# A minibinder against an Enterobacterales DUF7480 protein, substitution by substitution

The surface we are covering is a stretch of beta strands, bordered by loops and a short helix, where charged side chains mingle with exposed aromatic rings. It belongs to a DUF7480 domain-containing protein from Enterobacterales.

Here is the target: MQFDETAVVMQQSESVCFNVNDSQDYQPADMGINPRGIPSKEKKFDFSPDLKVSDGKLCIPPSYYHFPDNGQFIVEYVLKSNKNEDITRSVVVILGIKNGHIFNLTPTEKEISLPYCRYAEESASGHYITGACQQ

And here is our starting binder, 78 residues long: NEFLDLLRRVAKSKGLSFRSIHGNFRRVAFHLAKQVKQSDDPEIERLHDAFEEGMAEHDNERFFAIVDEVIAHLEALQ

Computed backbone of the complex, before any changes:
Amino acid sequence: MQFDETAVVMQQSESVCFNVNDSQDYQPADMGINPRGIPSKEKKFDFSPDLKVSDGKLCIPPSYYHFPDNGQFIVEYVLKSNKNEDITRSVVVILGIKNGHIFNLTPTEKEISLPYCRYAEESASGHYITGACQQ
Amino acid sequence: NEFLDLLRRVAKSKGLSFRSIHGNFRRVAFHLAKQVKQSDDPEIERLHDAFEEGMAEHDNERFFAIVDEVIAHLEALQ
Repeated sequence: MQFDETAVVMQQSESVCFNVNDSQDYQPADMGINPRGIPSKEKKFDFSPDLKVSDGKLCIPPSYYHFPDNGQFIVEYVLKSNKNEDITRSVVVILGIKNGHIFNLTPTEKEISLPYCRYAEESASGHYITGACQQ
Repeated sequence: NEFLDLLRRVAKSKGLSFRSIHGNFRRVAFHLAKQVKQSDDPEIERLHDAFEEGMAEHDNERFFAIVDEVIAHLEALQ
């Protein structure tokens, strides 16, 4: 069974930030920002992102990626533990943008692998906790 | 080769908790997608497509088998 997390998106100045619960000792290993719905073979990924989890957030400055004023995007990243490189957290965020305002959208079952769904289900329903989810 | 190092690490992770290895399978998928774009190698494309099917089916034994196939193929190209 495959497990992804999701994250709450927030705007902080000109950056787009994602919350990272239990963030100590985790930093991004990979990052992909793509328009929603493009084929996986066409997606672009950065395998050494110059990004940092700091103060419980992973922030994307406009110098790293400039989000347009409108659209829907899939943001996919892997956090790797500094203590054990075999321990990872896979995160999928679907975000919408309307006139420059960025907000969460609910991932489809094809876009996110449950049941590691604390953030996805809390965004939609508020019923899940850290770890295994009710299915 | 950074991708090959990742693949070898993933191959050695058989038996670790499912939660801890899922992110590395995602990274393999990311690298395979890049390789399909950068090569005209039909075996890489076949392996990418098989890996994506395995992700939809949630079959970890298939994932490890495909990882081993990718390793063998890339080593043969060196």

Every structure here is computed, and every outcome is read from an assessment of the modelled interface rather than measured.

The binder's second helix makes most of the contacts, while its first reaches target E85 and D86 and its third meets target K41. Each round modifies the best design so far, which we call the template.

## Round 1: E52D

We begin with E52D, which is predicted to leave stability about the same. Glutamate or the shorter aspartate, this third-helix residue only grazes target S40. We keep the template.

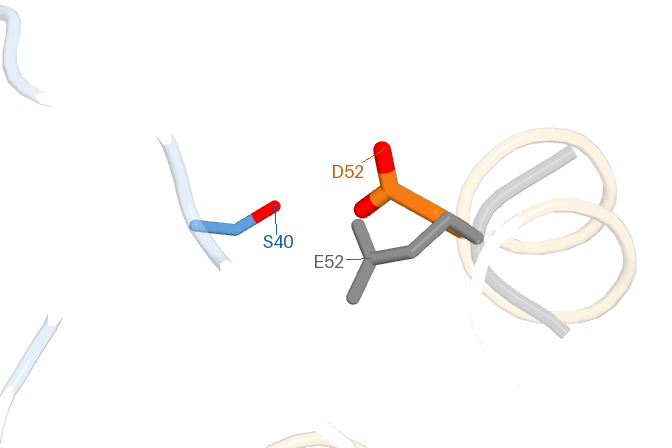
E52D beside target S40, with the old side chain gray, the new one orange and the target's residues blue. These views use one predicted model apiece and draw its polar contacts as dashes; the description keeps to bonds found in a majority of the models.

## Round 2: R19K

R19K also makes little predicted difference. Both positive side chains just brush target F3 and T88 from the second helix, and arginine stays.

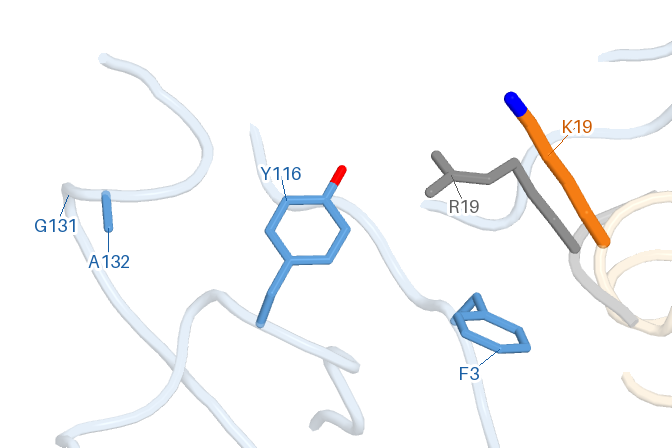
R19K, with target F3 and Y116.

## Round 3: K37Q

K37Q is predicted to stabilize the complex greatly. The lysine, late in the second helix, simply rests against target K41. Glutamine lies against target K41 and E42, and hydrogen bonds to K44 and the backbone of K41 and K43. A neutral amide that both donates and accepts hydrogen bonds probably suits this lysine-rich patch better than another positive charge. This becomes our template.

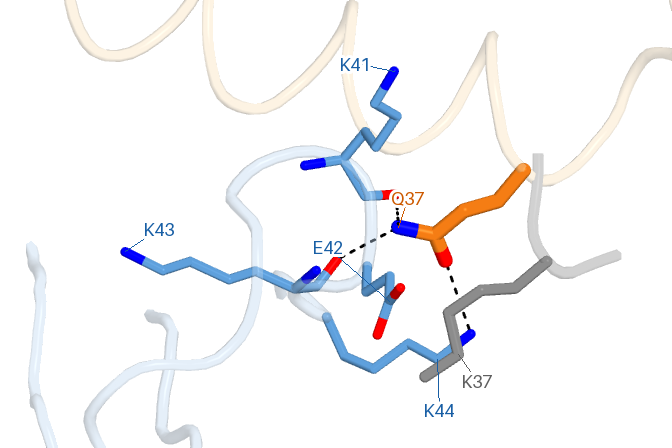
K37Q among target K41, E42, K43 and K44.

## Round 4: R27K

With R27K, the prediction is a strongly destabilized complex. Like arginine, lysine touches target D30 and V78 from the middle of the second helix and forms a salt bridge with D30. Elsewhere, binder H22 and Q37 lose hydrogen bonds to target D4 and K44, respectively. Arginine's broad tip may seat the helix better, but the local contacts don't explain so large a loss. We retain R27.

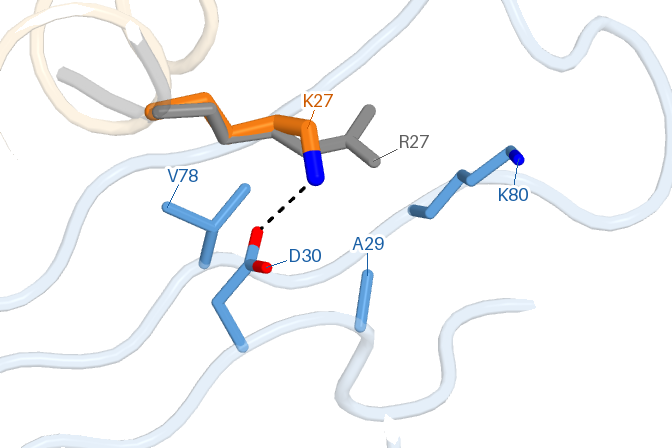
R27K, with target D30, V78 and K80.

## Round 5: F30I

F30I is predicted to destabilize the complex severely. One helical turn along, the binder's phenylalanine spreads across target D30, F45, F47, E76 and V78. Isoleucine reaches only F45 and F47, suggesting that this spot needs a ring's breadth as well as hydrophobicity. Phenylalanine stays.

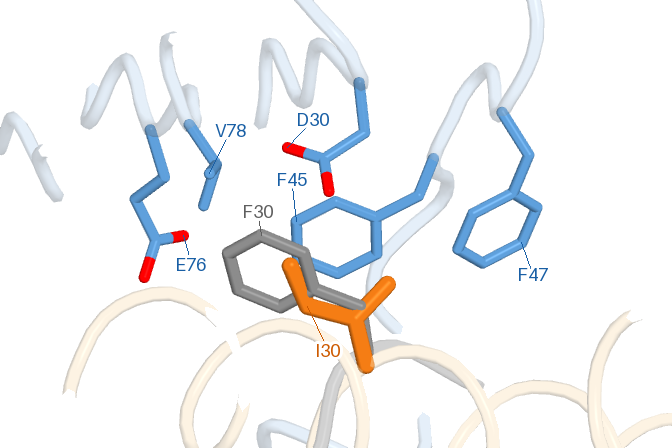
F30I, with target D30, F45, F47, E76 and V78.

## Round 6: F18Q

Next, F18Q brings a large predicted stabilization. At the start of the second helix, phenylalanine leans on target F3, which glutamine scarcely reaches. The gains appear nearby: binder L16 meets target D86, binder R19 hydrogen bonds to target Y26, and binder S20 bonds to the backbone of target T88, though binder Q37 loses its bond to target K44. Perhaps removing the ring lets this end settle. We carry Q18 forward.

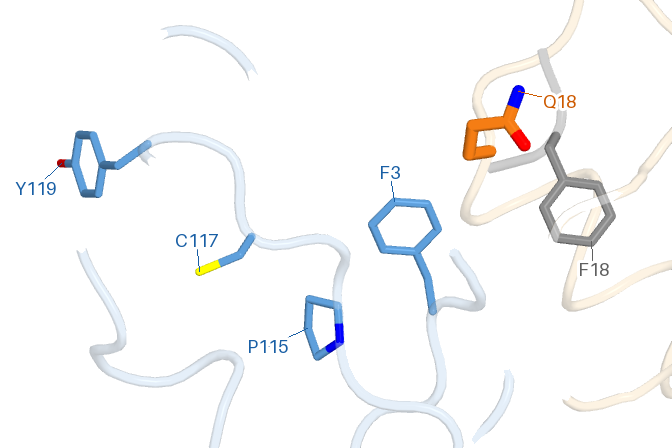
F18Q, with target F3, P115 and Y119.

## Round 7: R9H+S13R

Together, R9H+S13R are predicted to destabilize the complex. In the first helix, histidine gives up arginine's salt bridges to target E85 and D86, though it still touches E85 and hydrogen bonds to D86. The binder's new loop arginine takes over both bridges, where serine had no lasting contact, but binder R19 loses target Y26 and R89. We cannot blame either substitution alone, and we take neither.

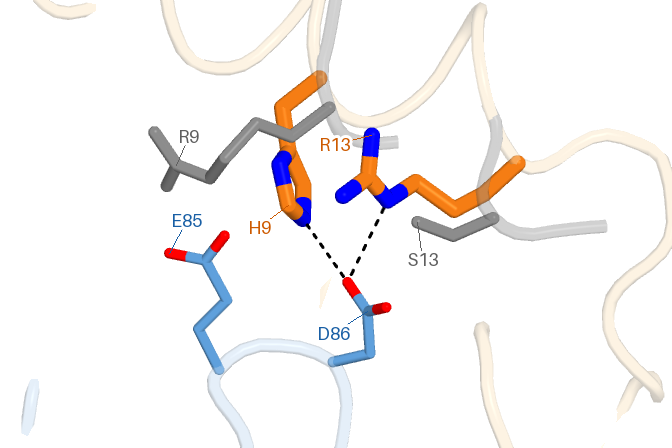
R9H+S13R beside target E85 and D86.

## Round 8: Q18H+R26L

For Q18H+R26L, the predicted destabilization is large. Histidine loses glutamine's faint touch on target F3. Binder R26, in the second helix, bridges target D4 and E76 and rests on S90; leucine instead meets target M1 and F3, and the binder shifts. Losing the charge is a plausible cause, although the pair doesn't isolate it. The template stands.

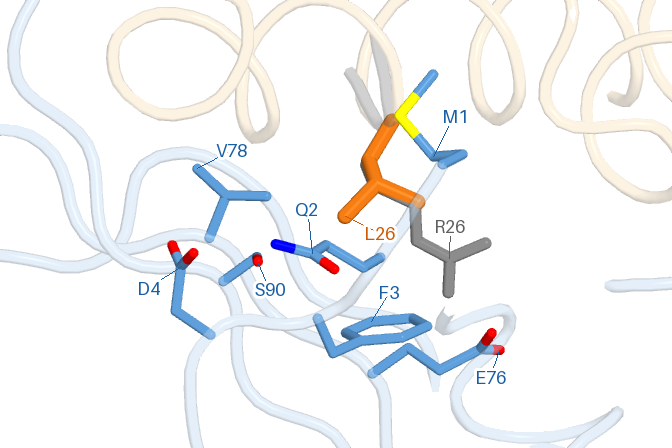
R26L, with target M1, F3, D4, E76 and S90.

## Round 9: R26K

R26K is predicted to be roughly neutral. Lysine drops the bridge to target E76 but keeps the one to D4 and the contact with S90, so a positive charge seems to do much of arginine's job. The template is unchanged.

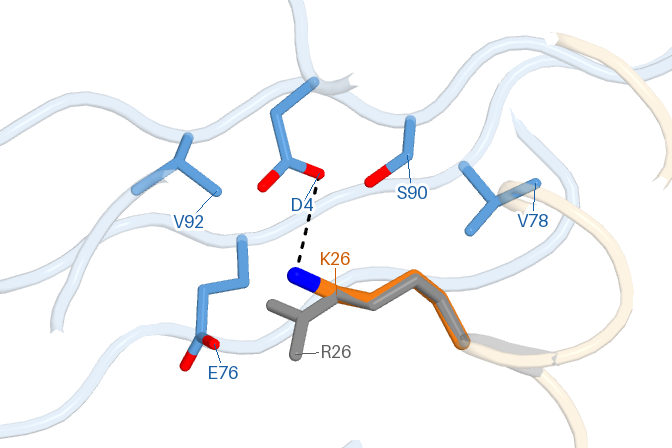
R26K, with target D4, E76 and S90.

## Round 10: M55N+A56E

Predicted stability hardly moves with M55N+A56E. In the third helix, asparagine loses methionine's glancing contact with target M1, while glutamate gains an equally faint one with target Q2. Both positions look peripheral, and we leave them as they were.

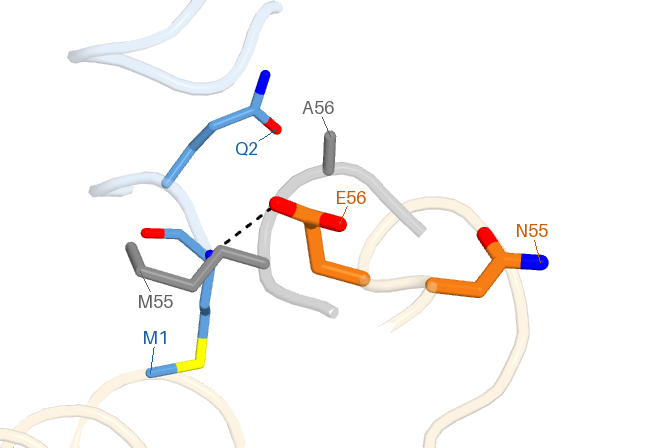
M55N+A56E near target M1 and Q2, with the old binder laid onto the new pose.

## Round 11: H31R+H58N

H31R+H58N is predicted neither to stabilize nor to destabilize the complex appreciably. Arginine keeps histidine's second-helix contact with target F47 and adds a salt bridge to target D30, while asparagine, in a binder loop, lets go of target M1. Gain and loss may cancel, and neither substitution is kept.

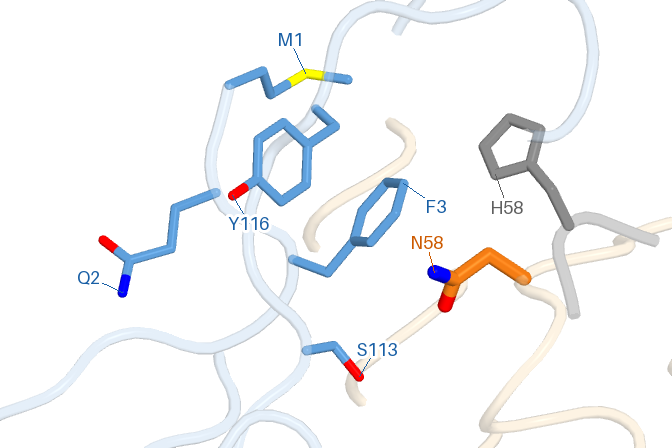
H58N, with target M1, Q2 and F3.

## Round 12: A56F

A56F leaves the modelled complex about as stable as before. The ring reaches target K110, where alanine had no steady partner, but this outlying contact apparently adds little. Alanine remains.

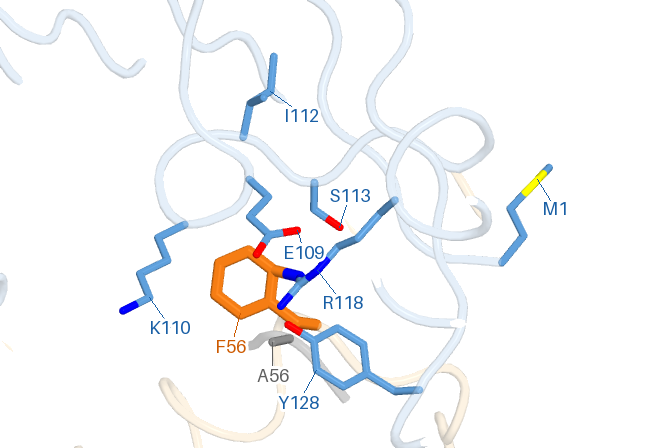
A56F, with target E109, K110 and I112.

## Round 13: G23Q+R26W

G23Q+R26W is predicted to destabilize the complex sharply. In the template, binder G23 lightly touches target V78, T88 and S90, and binder R26 pairs with target D4 and E76. The variant cannot be placed reliably, so we have no new contacts to read. Crowding against the strands, lost charge or both could be responsible, and we set the pair aside.

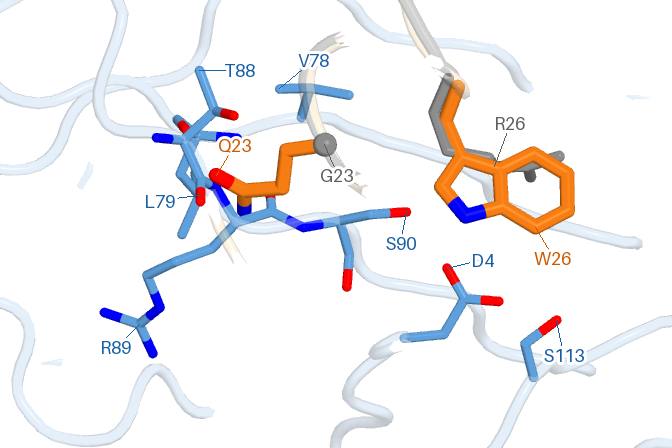
G23Q+R26W laid onto the template's pose, with target D4, V78, T88 and S90.

## Round 14: R26K+F63L

R26K+F63L is predicted to stabilize the complex. This time lysine keeps arginine's bridges to both target D4 and E76, along with the S90 contact. In the fourth helix, leucine loses phenylalanine's slight touch on target Q2, and elsewhere binder Q37 regains its bond to target K44. Since R26K alone is neutral, F63L or the combination presumably matters, though the contacts don't show how. Both enter the template.

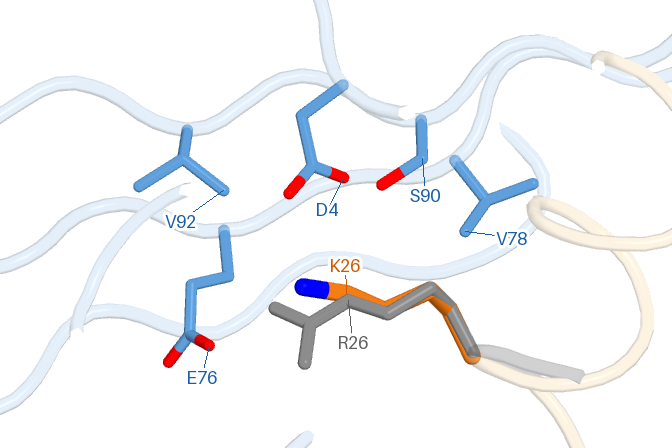
R26K, with target D4, E76, V78 and S90.

## Round 15: R19F+Q37R

The prediction for R19F+Q37R is a destabilized complex. Phenylalanine trades arginine's contacts with target Y26 and R89 for one with F3. At binder position 37, arginine still lies against target K41 and E42, but loses glutamine's hydrogen bonds and puts positive charge beside target K44. That echoes the starting lysine, although either substitution could contribute. We keep the template.

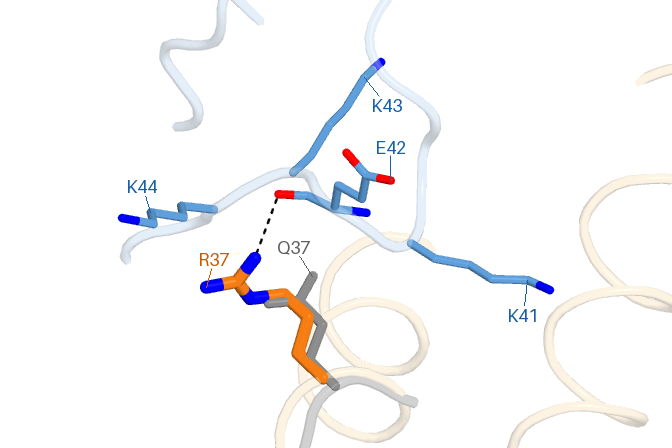
Q37R among target K41, E42, K43 and K44.

## Round 16: K14P+S20T

K14P+S20T is likewise predicted to destabilize the complex. Neither residue at binder loop position 14 holds the target steadily. Threonine touches target I87 and keeps its own backbone bonded to target T88, but serine's bond to the T88 backbone disappears. So do the bonds from binder R19 to target Y26 and from binder N24 to the backbone of target D86. Proline's rigidity or threonine's extra methyl may disturb this network; we adopt neither.

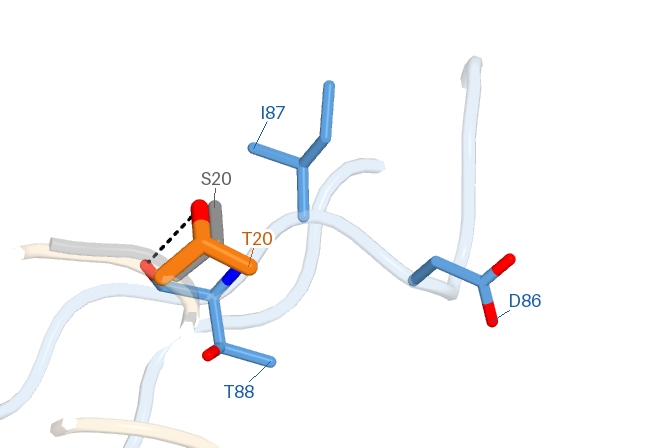
S20T beside target D86, I87 and T88.

## Round 17: F30W

F30W has essentially no predicted effect on stability. Tryptophan covers the same target D30, F45, F47 and E76 and adds Y77 and V78, while binder K26 loses its bridge to target E76. A larger ring seems tolerated without net benefit, so phenylalanine stays.

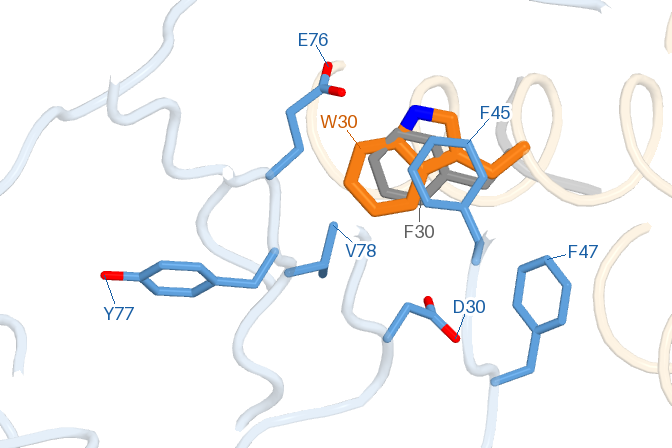
F30W, with target D30, F45, F47, E76, Y77 and V78.

## Round 18: H22F

With H22F, predicted stability stays level. Histidine, in the second helix, touches target F3 and D4 and hydrogen bonds to D4. Phenylalanine gives up that bond and extends to target Q2, S90 and S113. Nearby, binder R19 gains a bridge to target E5 as binder K26 loses one to target E76. These exchanges may balance, and the template holds.

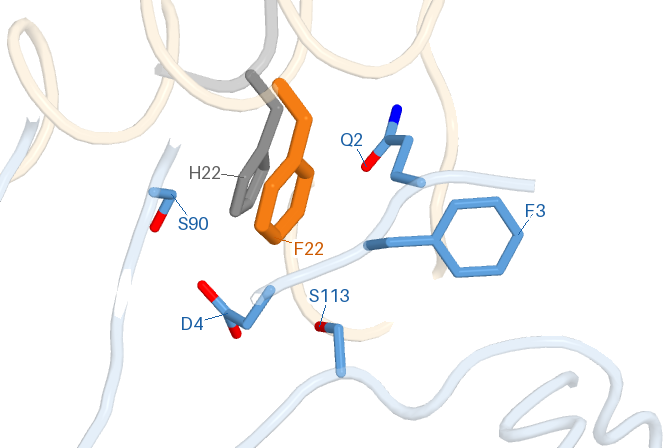
H22F, with target Q2, F3, D4, S90 and S113.

## F18Q+R26K+K37Q+F63L

Our best design carries these four substitutions and is predicted to form a far more stable complex than the start, with a confidently modelled interface.

Here is its sequence: NEFLDLLRRVAKSKGLSQRSIHGNFKRVAFHLAKQVQQSDDPEIERLHDAFEEGMAEHDNERLFAIVDEVIAHLEALQ

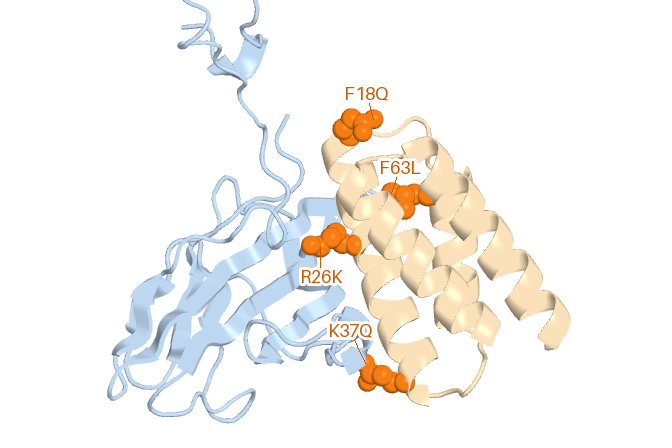
The whole final complex, target pale blue and binder pale orange, with the side chains of F18Q+R26K+K37Q+F63L as orange spheres.

So what does this target want? The predictions favor an interface carried by the binder's second helix: glutamine at 37 for the backbone around target K41, an aromatic ring at 30 against target F45 and F47, arginine at 27 for target D30, and arginine or lysine at 26 for target D4 and E76. They prefer glutamine to phenylalanine at 18. Around this core, the best design keeps the hydrogen bonds of binder R19 and S20, and salt bridges from binder R9 to target E85 and D86 and from binder E45 and D49 to target K41.

The predictions argue against lysine at binder position 27, isoleucine at 30 and positive charge at 37. More tentatively, because those substitutions come in pairs, they also disfavor a hydrophobic residue at 26, added bulk at 23 and disturbing the hydrogen bonds around 19 and 20.